Mutations in a three-helix minibinder against a plant cysteine proteinase inhibitor

The target surface covered by the binder is a mixed patch of strands, loops and short helical stretches, with exposed aromatic rings beside small polar groups and a few charges. It belongs to a cysteine proteinase inhibitor 1-like protein from Cucurbitaceae. The binder is a 75-residue minibinder. Every structure and every binding outcome below was computed, and nothing was measured.

Target sequence: MSSSVANAPRQNDALLQGPKDDNIVGGWTPIENVEENSYVQEIGRFAVMEHNKQTGNHLKFLKVTKGWSQVVAGTNYRLILEAVNMAGMIWNYEAVVWDKPWEHSWTLISFIPLLKN

Starting binder sequence: QFFSKPFRRLKRRLKRKFRRAAARKGGKLSKEELARVMRRFARRERRRASGLSAAERDEVFEEVWLEMYQEFVPQ

Predicted complex (target, then binder):
Amino acid sequence: MSSSVANAPRQNDALLQGPKDDNIVGGWTPIENVEENSYVQEIGRFAVMEHNKQTGNHLKFLKVTKGWSQVVAGTNYRLILEAVNMAGMIWNYEAVVWDKPWEHSWTLISFIPLLKN
Amino acid sequence: QFFSKPFRRLKRRLKRKFRRAAARKGGKLSKEELARVMRRFARRERRRASGLSAAERDEVFEEVWLEMYQEFVPQ
């Protein structure tokens, strides 16, 4: 699998099912106006911070540019975000975050650098 | 199974918060607005004695989340 950044999609069934298999209400729905959506922008910021914590990386979050959501027990977000990598370059990443709003924190499911076009 | 009085009270209180929020927004809520209502309510409930176990509270939150999503978020 070549880097698989573009093909390193969401955690499939595990992301869709959360704590209960029958909690999935629908498929992935595009999020409109993501750059003006402060809630989604904060989820993207969390994803970068959590990724850095888990891997020792030092990415600097810039913004989420595209995303989809899926209703489960809560919401799964799949986000395309920009961050500055350690080489000082802007790079694109796909992050998947499970958001159960009744819990204290979000859960980072995956974080994958995307191939440069 | 039979739901306890604290369970029913929590469910009713949470649903009321969603319905008030939706009324202020013309009867619809975005997914993000639904999440903000839930987060605020759950944060406050963590400070209260509820008479419910953590698992019972999570069950209320999960049930109401799905119901309110279907009711107020455009499909």
């Amino acid at each position: 699998m070549s880097s698989s950044v573009a093909n390193a999609p969401r955690q499939n069934d595990a992301l869709l099912q959360g704590p209960k298999d029958d909690n999935i209400v629908g498929g992935w729905t595009p999020i409109e106006n993501v750059e003006e959506n402060s809630y989604v922008q904060e989820i993207g910021r969390f994803a970068v911070m959590e990724h850095n914590k888990q891997t020792g990386n030092h990415l600097k979050f810039l913004k989420v540019t595209k995303g989809w959501s899926q209703v489960v027990a809560g919401t799964n977000y799949r986000l395309i975000l920009e961050a500055v990598n350690m080489a000082g370059m802007i790079w694109n990443y796909e992050a998947v975050v499970w958001d159960k709003p009744w819990e204290h924190s979000w859960t980072l499911i995956s974080f994958i650098p995307l191939l440069k076009n | 199974q039979f739901f306890s009085k604290p369970f029913r009270r929590l469910k009713r209180r949470l649903k009321r918060k969603f319905r008030r929020a939706a009324a202020r927004k013309g009867g619809k809520l975005s997914k993000e607005e639904l999440a903000r209502v839930m987060r605020r309510f759950a944060r406050r409930e963590r400070r209260r004695a509820s008479g419910l176990s953590a698992a019972e509270r999570d069950e209320v939150f999960e049930e109401v989340w799905l119901e309110m999503y279907q009711e107020f978020v455009p499909q």

On the target, the patch comprises Ser38 to Val40 and Pro101 to Glu103 (helical), Ser69, Val71, Thr75, Tyr77, Asp99, Lys100 and His104 (strands), and Asn23, Val25, Asn37 and Val72 to Gly74 (loops). The mutations fell in binder helices 2 and 3. Each step changed the best design so far, called the reference. The first reference was the starting design, for which no reliable bound arrangement was predicted.

1. Introducing R46N, in binder helix 2, was predicted to loosen binding, and the reference was kept. The mutation replaced a long, positively charged side chain with a short, neutral one. Neither design had a dependable modelled pose, so the contacts could not explain the result; the loss of charge and reach is only a possible reason.

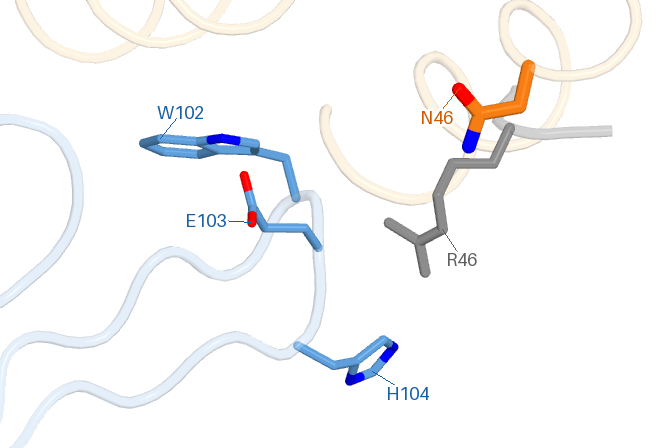
Close-up of R46N near target residues Trp102, Glu103 and His104, with the old side chain in gray, the new one in orange and the target's residues in blue. The close-ups each come from a single predicted structure, whose polar contacts are dashed; the text follows the consensus of the predictions, so the two can differ.

2. The L66F change, in binder helix 3, was predicted to hurt binding, so Leu66 stayed. Phenylalanine is also hydrophobic but is larger and flat. A problem of fit is conceivable, but without a trustworthy pose before or after, the contacts left the cause open.

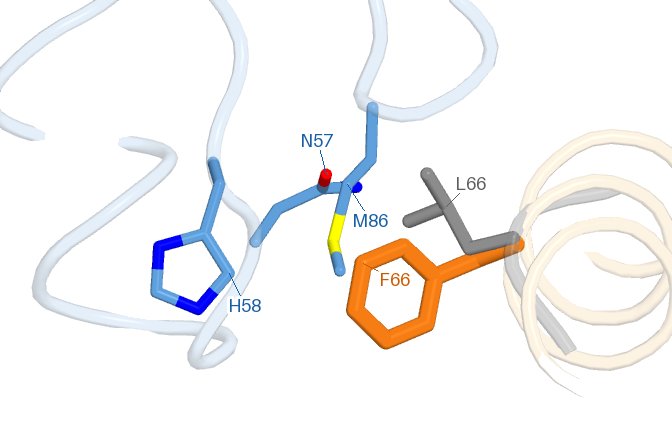
Close-up of L66F with target residues Asn57, His58 and Met86, the old binder laid onto the new pose.

3. The M38Q variant's predicted binding fell short of the reference, which was retained. At this helix 2 position, a flexible hydrophobic side chain gave way to a polar one of similar length. Reduced hydrophobicity may have mattered, although neither model placed the residue reliably against the target.

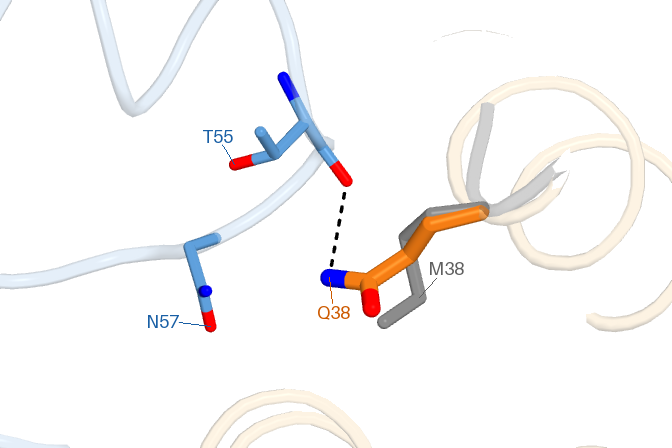
Close-up of M38Q with target residues Thr55 and Asn57, the old binder laid onto the new pose.

4. Following F61R, in helix 3, the target was predicted to be bound worse than by the reference, and Phe61 remained. The mutation exchanged an aromatic ring for a long, charged chain. That is a drastic change of chemistry, but again no credible pose showed what either side chain did at the interface.

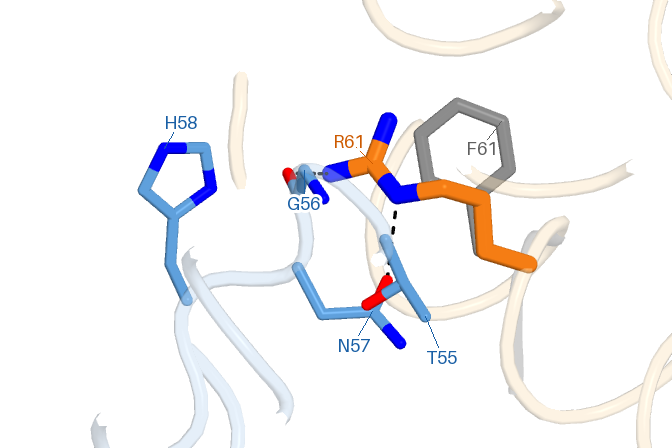
Close-up of F61R with target residues Thr55, Gly56, Asn57 and His58, the old binder laid onto the new pose.

5. Introducing R39Y/E62F was predicted to loosen binding, and neither mutation was carried forward. The pair removed a positive charge from helix 2 and a negative charge from helix 3, putting an aromatic ring in each place. The two effects could not be separated, and the uncertain poses offered no explanation.

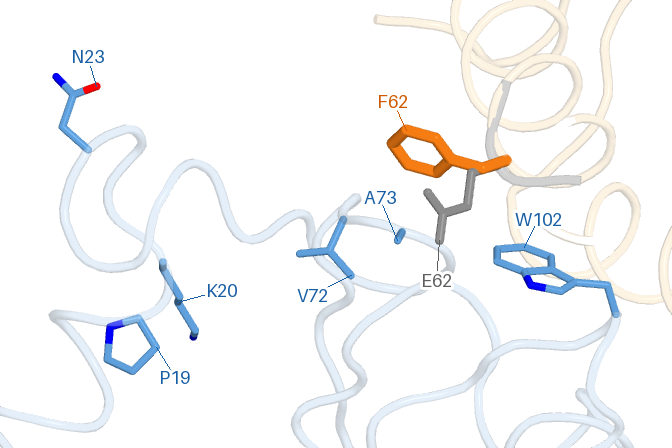
Close-up of E62F near target residues Pro19, Lys20, Asn23, Val72, Ala73 and Trp102.

6. The R36Q/W65N change was predicted to hurt, leaving the reference as it was. Helix 2 lost a charge at position 36, while helix 3 lost a large aromatic side chain at position 65. Either loss might have contributed, but the mutations were made together and no firm contacts were modelled.

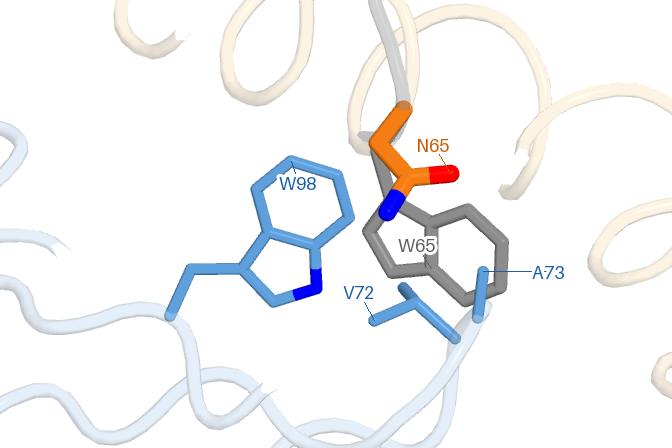
Close-up of W65N with target residues Val72, Ala73 and Trp98, the old binder laid onto the new pose.

7. The E62T variant was predicted to outperform the reference by a wide margin, and it became the new reference. Thr62, in helix 3, made only marginal contact with target Asn23, Ala73 and Trp102, but the binder now had a defined modelled pose. Removing the charge may have helped; since the uncharged Phe62 of step 5 did not, albeit alongside R39Y, small size may matter too.

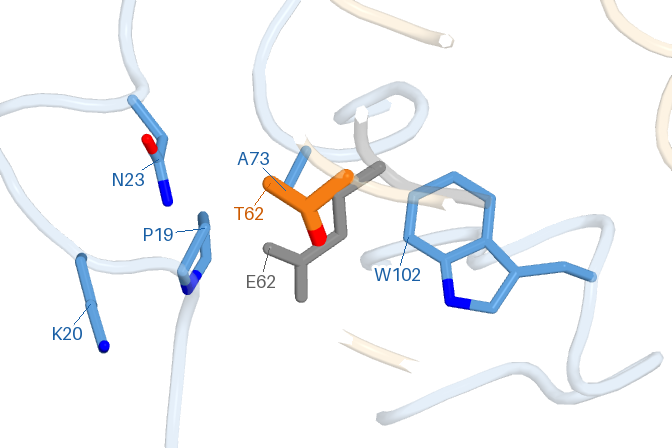
Close-up of E62T near target residues Pro19, Lys20, Asn23, Ala73 and Trp102.

8. Following A42D/F61R, the target was predicted to be bound far worse than by the reference, so both mutations were dropped. In the reference, Ala42 of helix 2 and Phe61 of helix 3 both rested against target Trp102. The variant had no reliable pose. Placing charged groups where two nonpolar side chains met an aromatic ring probably cost favorable contact, though the two contributions remained unresolved.

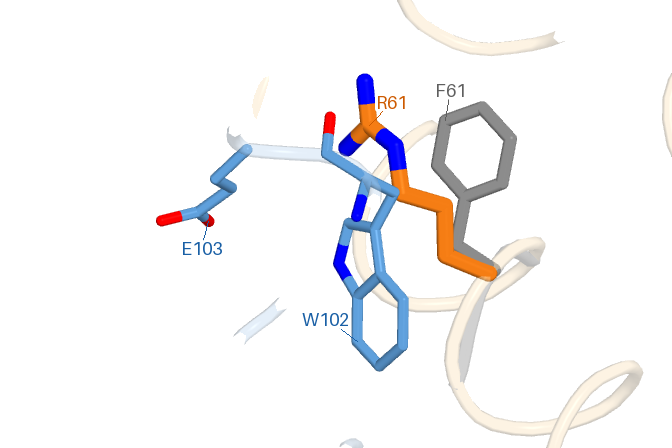
Close-up of F61R with target residues Trp102 and Glu103, the variant laid onto the earlier design's pose.

9. Introducing K31R/R46L was predicted to loosen binding greatly, and the reference was unchanged. Its Lys31 hydrogen-bonded to target Ser69 and lay against Val71. Its Arg46 side chain hydrogen-bonded to the backbone of Glu103 and to His104, which it also touched. The variant's pose was unreliable. Leucine cannot form side-chain hydrogen bonds, a likely handicap at position 46, but the share due to K31R was unknown.

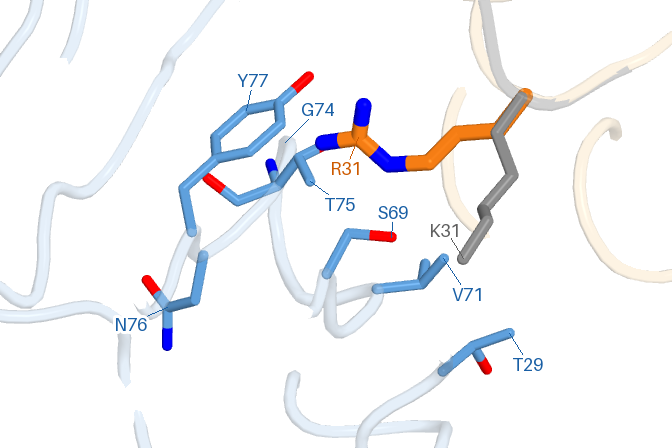
Close-up of K31R with target residues Thr29, Ser69, Val71, Gly74, Thr75, Asn76 and Tyr77, the variant laid onto the earlier design's pose.

10. The K31L/E32S change was predicted to help, and both helix 2 mutations entered the new reference. Leu31 gave up the hydrogen bond to target Ser69 but lay against Val71 and Thr75. Ser32 met Tyr39, where Glu32 had made no lasting contact. Ala35 and Arg36 also reached Tyr39, and Arg36 hydrogen-bonded to Ser38, while Arg46 lost its bond to the Glu103 backbone. Better hydrophobic matching at Val71 is a plausible reason, but the pair was not separated.

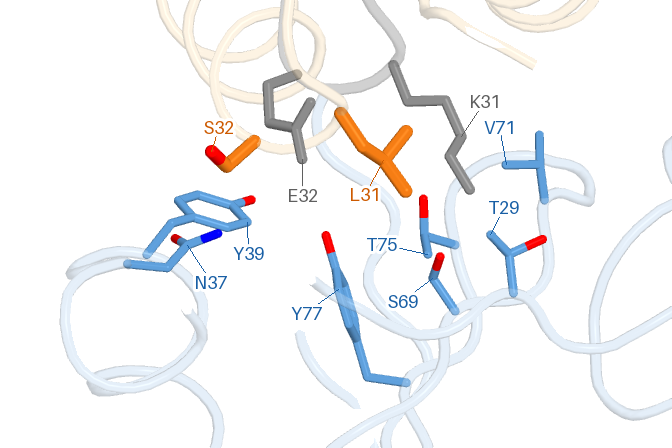
Close-up of K31L/E32S near target residues Thr29, Asn37, Tyr39, Ser69, Val71, Thr75 and Tyr77.

11. The R39E/F61Y variant was predicted to underperform the reference, which was kept. Position 39 in helix 2 retained contact with target Pro101 and His104 and its backbone hydrogen bond to His104, but lost Tyr39. Tyr61, in helix 3, still touched Trp102. Elsewhere, Arg36 let go of Ser38 and Tyr39. The reversal of charge at position 39 may have disturbed this region, though F61Y could not be excluded.

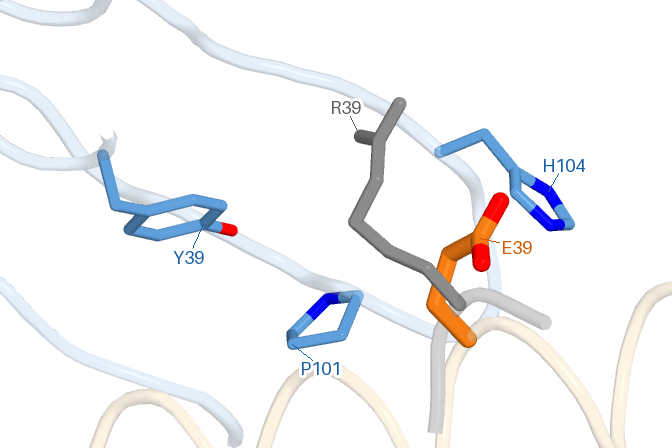
Close-up of R39E near target residues Tyr39, Pro101 and His104.

12. Following L31Y, the target was predicted to be bound far worse than by the reference, so Leu31 stayed. Tyr31 gained a hydrogen bond to target Thr75 and kept contact with it, but lost Val71. Gln70 newly touched Val25, while Ser32 and Ala35 left Tyr39 and Arg36 lost its bond to Ser38. The larger, more polar side chain probably fitted this part of helix 2 poorly, and one new hydrogen bond did not compensate.

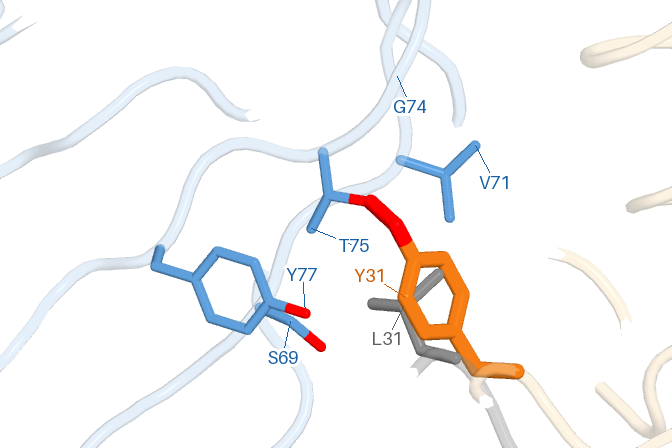
Close-up of L31Y near target residues Ser69, Val71, Gly74, Thr75 and Tyr77.

13. Introducing V37I was predicted to tighten binding, and the variant became the new reference. Neither Val37 nor Ile37, in helix 2, made a lasting contact with the target. Elsewhere, Ser32 gained a hydrogen bond to target Asn37, and Thr62 settled against Trp102. Any benefit was therefore presumably indirect, and the contacts did not show how one added carbon produced it.

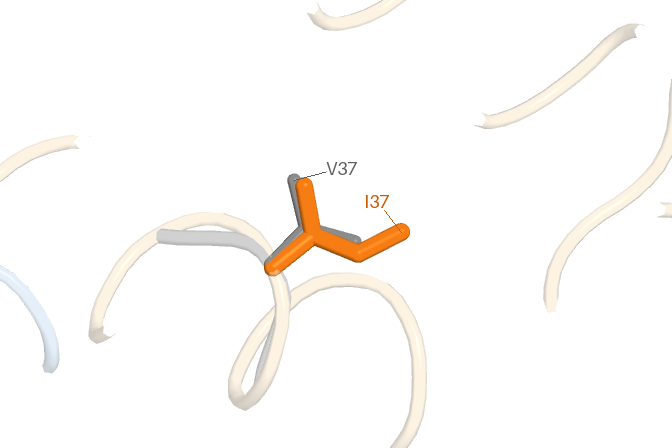
Close-up of V37I, with no target residue close enough to be drawn.

14. The L31A change was predicted to hurt, and Leu31 was retained. In the reference, Leu31 lay against target Val71; Ala31 made only fleeting contact with Ser69 and Tyr77. Thr62 also lost Trp102, and Tyr69 lost Val25. The smaller side chain probably left too little hydrophobic surface to cover Val71.

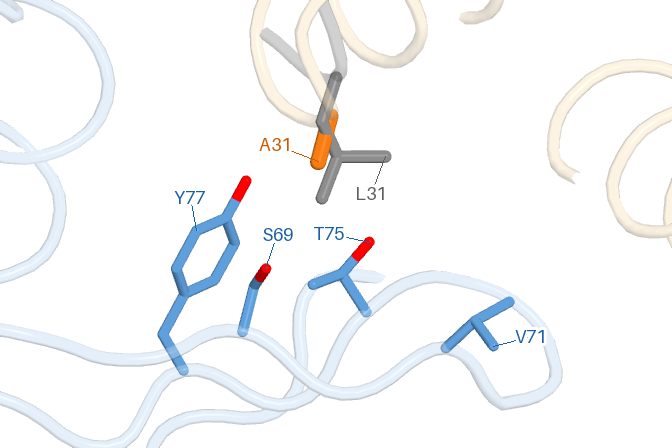
Close-up of L31A near target residues Ser69, Val71, Thr75 and Tyr77.

15. The A42I/Y69F variant was predicted to fall far below the reference, and neither mutation was kept. Ile42, in helix 2, still touched target Trp102, as Ala42 had. In helix 3, Tyr69 had met Val25 and Val71, whereas Phe69 met Ile24 and Val71. Thr62 lost Trp102. Extra bulk at position 42 may have shifted the fit, but the pair left the cause uncertain.

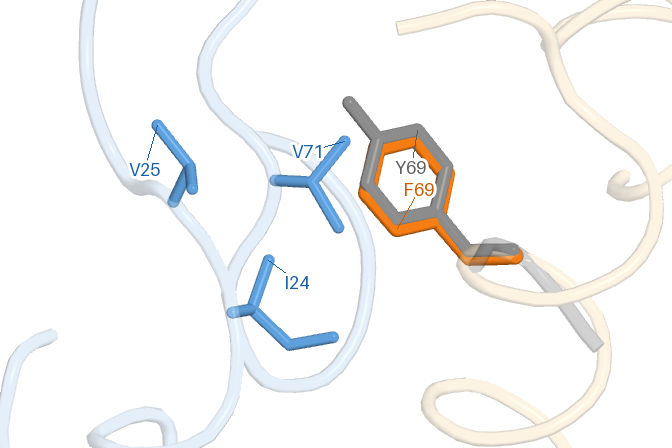
Close-up of Y69F near target residues Ile24, Val25 and Val71.

16. Following A42F, the target was predicted to be bound far worse than by the reference, so Ala42 remained. Phe42 kept the contact with target Trp102 and added one with His104, but Thr62 again lost Trp102. Here the mutation stood alone: the large ring was probably too bulky for this position, despite touching more of the target.

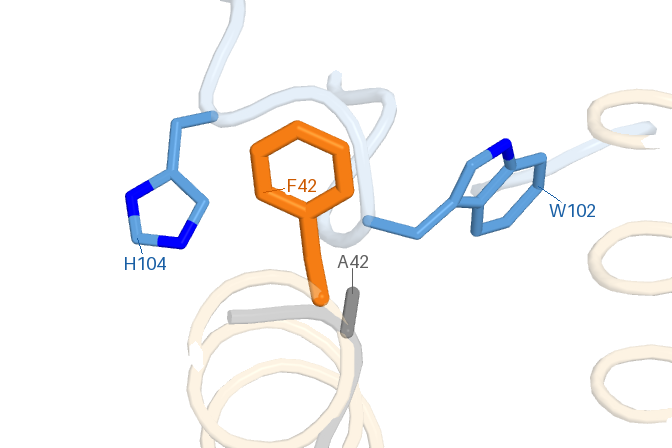
Close-up of A42F near target residues Trp102 and His104.

17. Introducing L31E/R36Y was predicted to loosen binding greatly, and the reference stood. Glu31 exchanged contact with target Val71 for a hydrogen bond to Ser69. Tyr36 made no lasting contact, whereas Arg36 had hydrogen-bonded to Ser38 and lain against Tyr39. Ser32 lost Asn37, Thr62 lost Trp102 and Tyr69 lost Val25. A charged group facing Val71 was a likely burden, but the two helix 2 mutations were not tested apart.

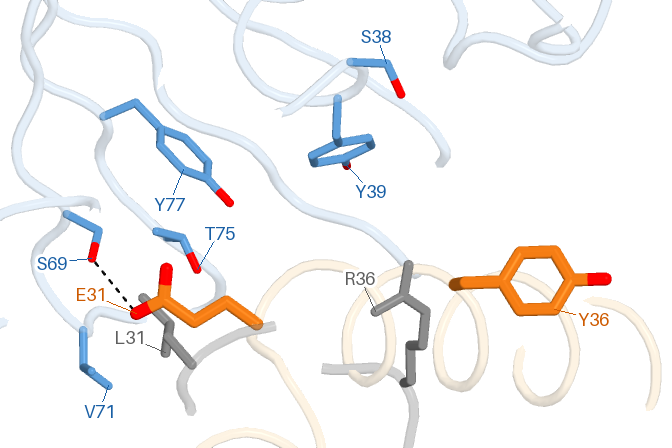
Close-up of L31E/R36Y near target residues Ser38, Tyr39, Ser69, Val71, Thr75 and Tyr77.

18. The R39K change was predicted to do essentially nothing, and the reference was left in place. Lys39 reproduced the contacts of Arg39 with target Tyr39, Pro101 and His104, including the backbone hydrogen bond to His104. Both side chains are long and positively charged, which probably explains the equivalence.

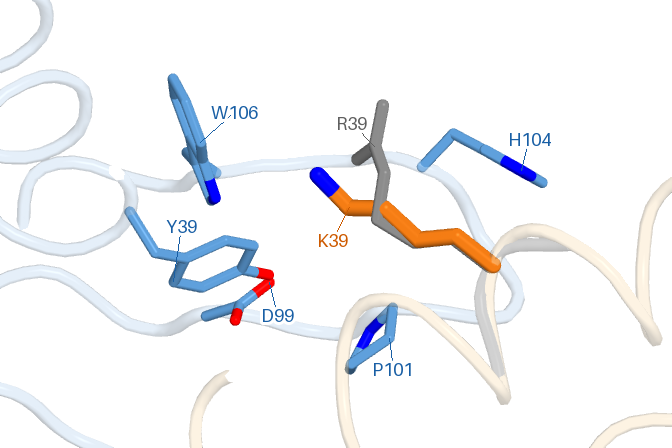
Close-up of R39K near target residues Tyr39, Asp99, Pro101, His104 and Trp106.

The best design overall was the variant from step 13, carrying K31L, E32S, V37I and E62T. It was predicted to bind far better than the starting design, with a confidently modelled interface.

Final binder sequence: QFFSKPFRRLKRRLKRKFRRAAARKGGKLSLSELARIMRRFARRERRRASGLSAAERDEVFTEVWLEMYQEFVPQ

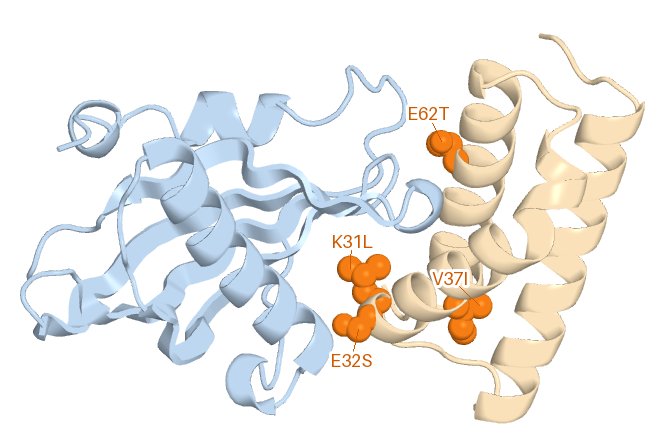
The whole final complex, with the target in pale blue, the binder in pale orange and the side chains that differ from the start as orange spheres.

Taken together, the predictions favor a binder that presents two helices to this target. On helix 2, position 31 favors leucine against target Val71: alanine and tyrosine each did worse alone, and glutamate did worse in a pair. Position 42 favors alanine beside Trp102; phenylalanine alone was much worse, and isoleucine and aspartate failed in pairs. Position 39 accepts arginine or lysine, while glutamate and tyrosine fared worse in combinations. Arg36 serves Ser38 and Tyr39, although its replacements were never tested alone.

On helix 3, Phe61, Thr62 and Trp65 gather around Trp102, with Trp65 also hydrogen-bonding to the backbone of Val72 and Gly74. Arginine at position 61 was unfavorable, and threonine at 62 was strongly preferred to glutamate. Leu66 and Tyr69 cover Val25, and Asp58 forms a salt bridge with Lys100 despite lying near Glu103, though position 58 was never varied.

The predictions advise against bulk at position 42 and against charge or excess size opposite Val71. They also caution against judging a mutation by its own contacts alone: Phe42 gained a contact in a much poorer design, while Ile37 improved the prediction without touching the target.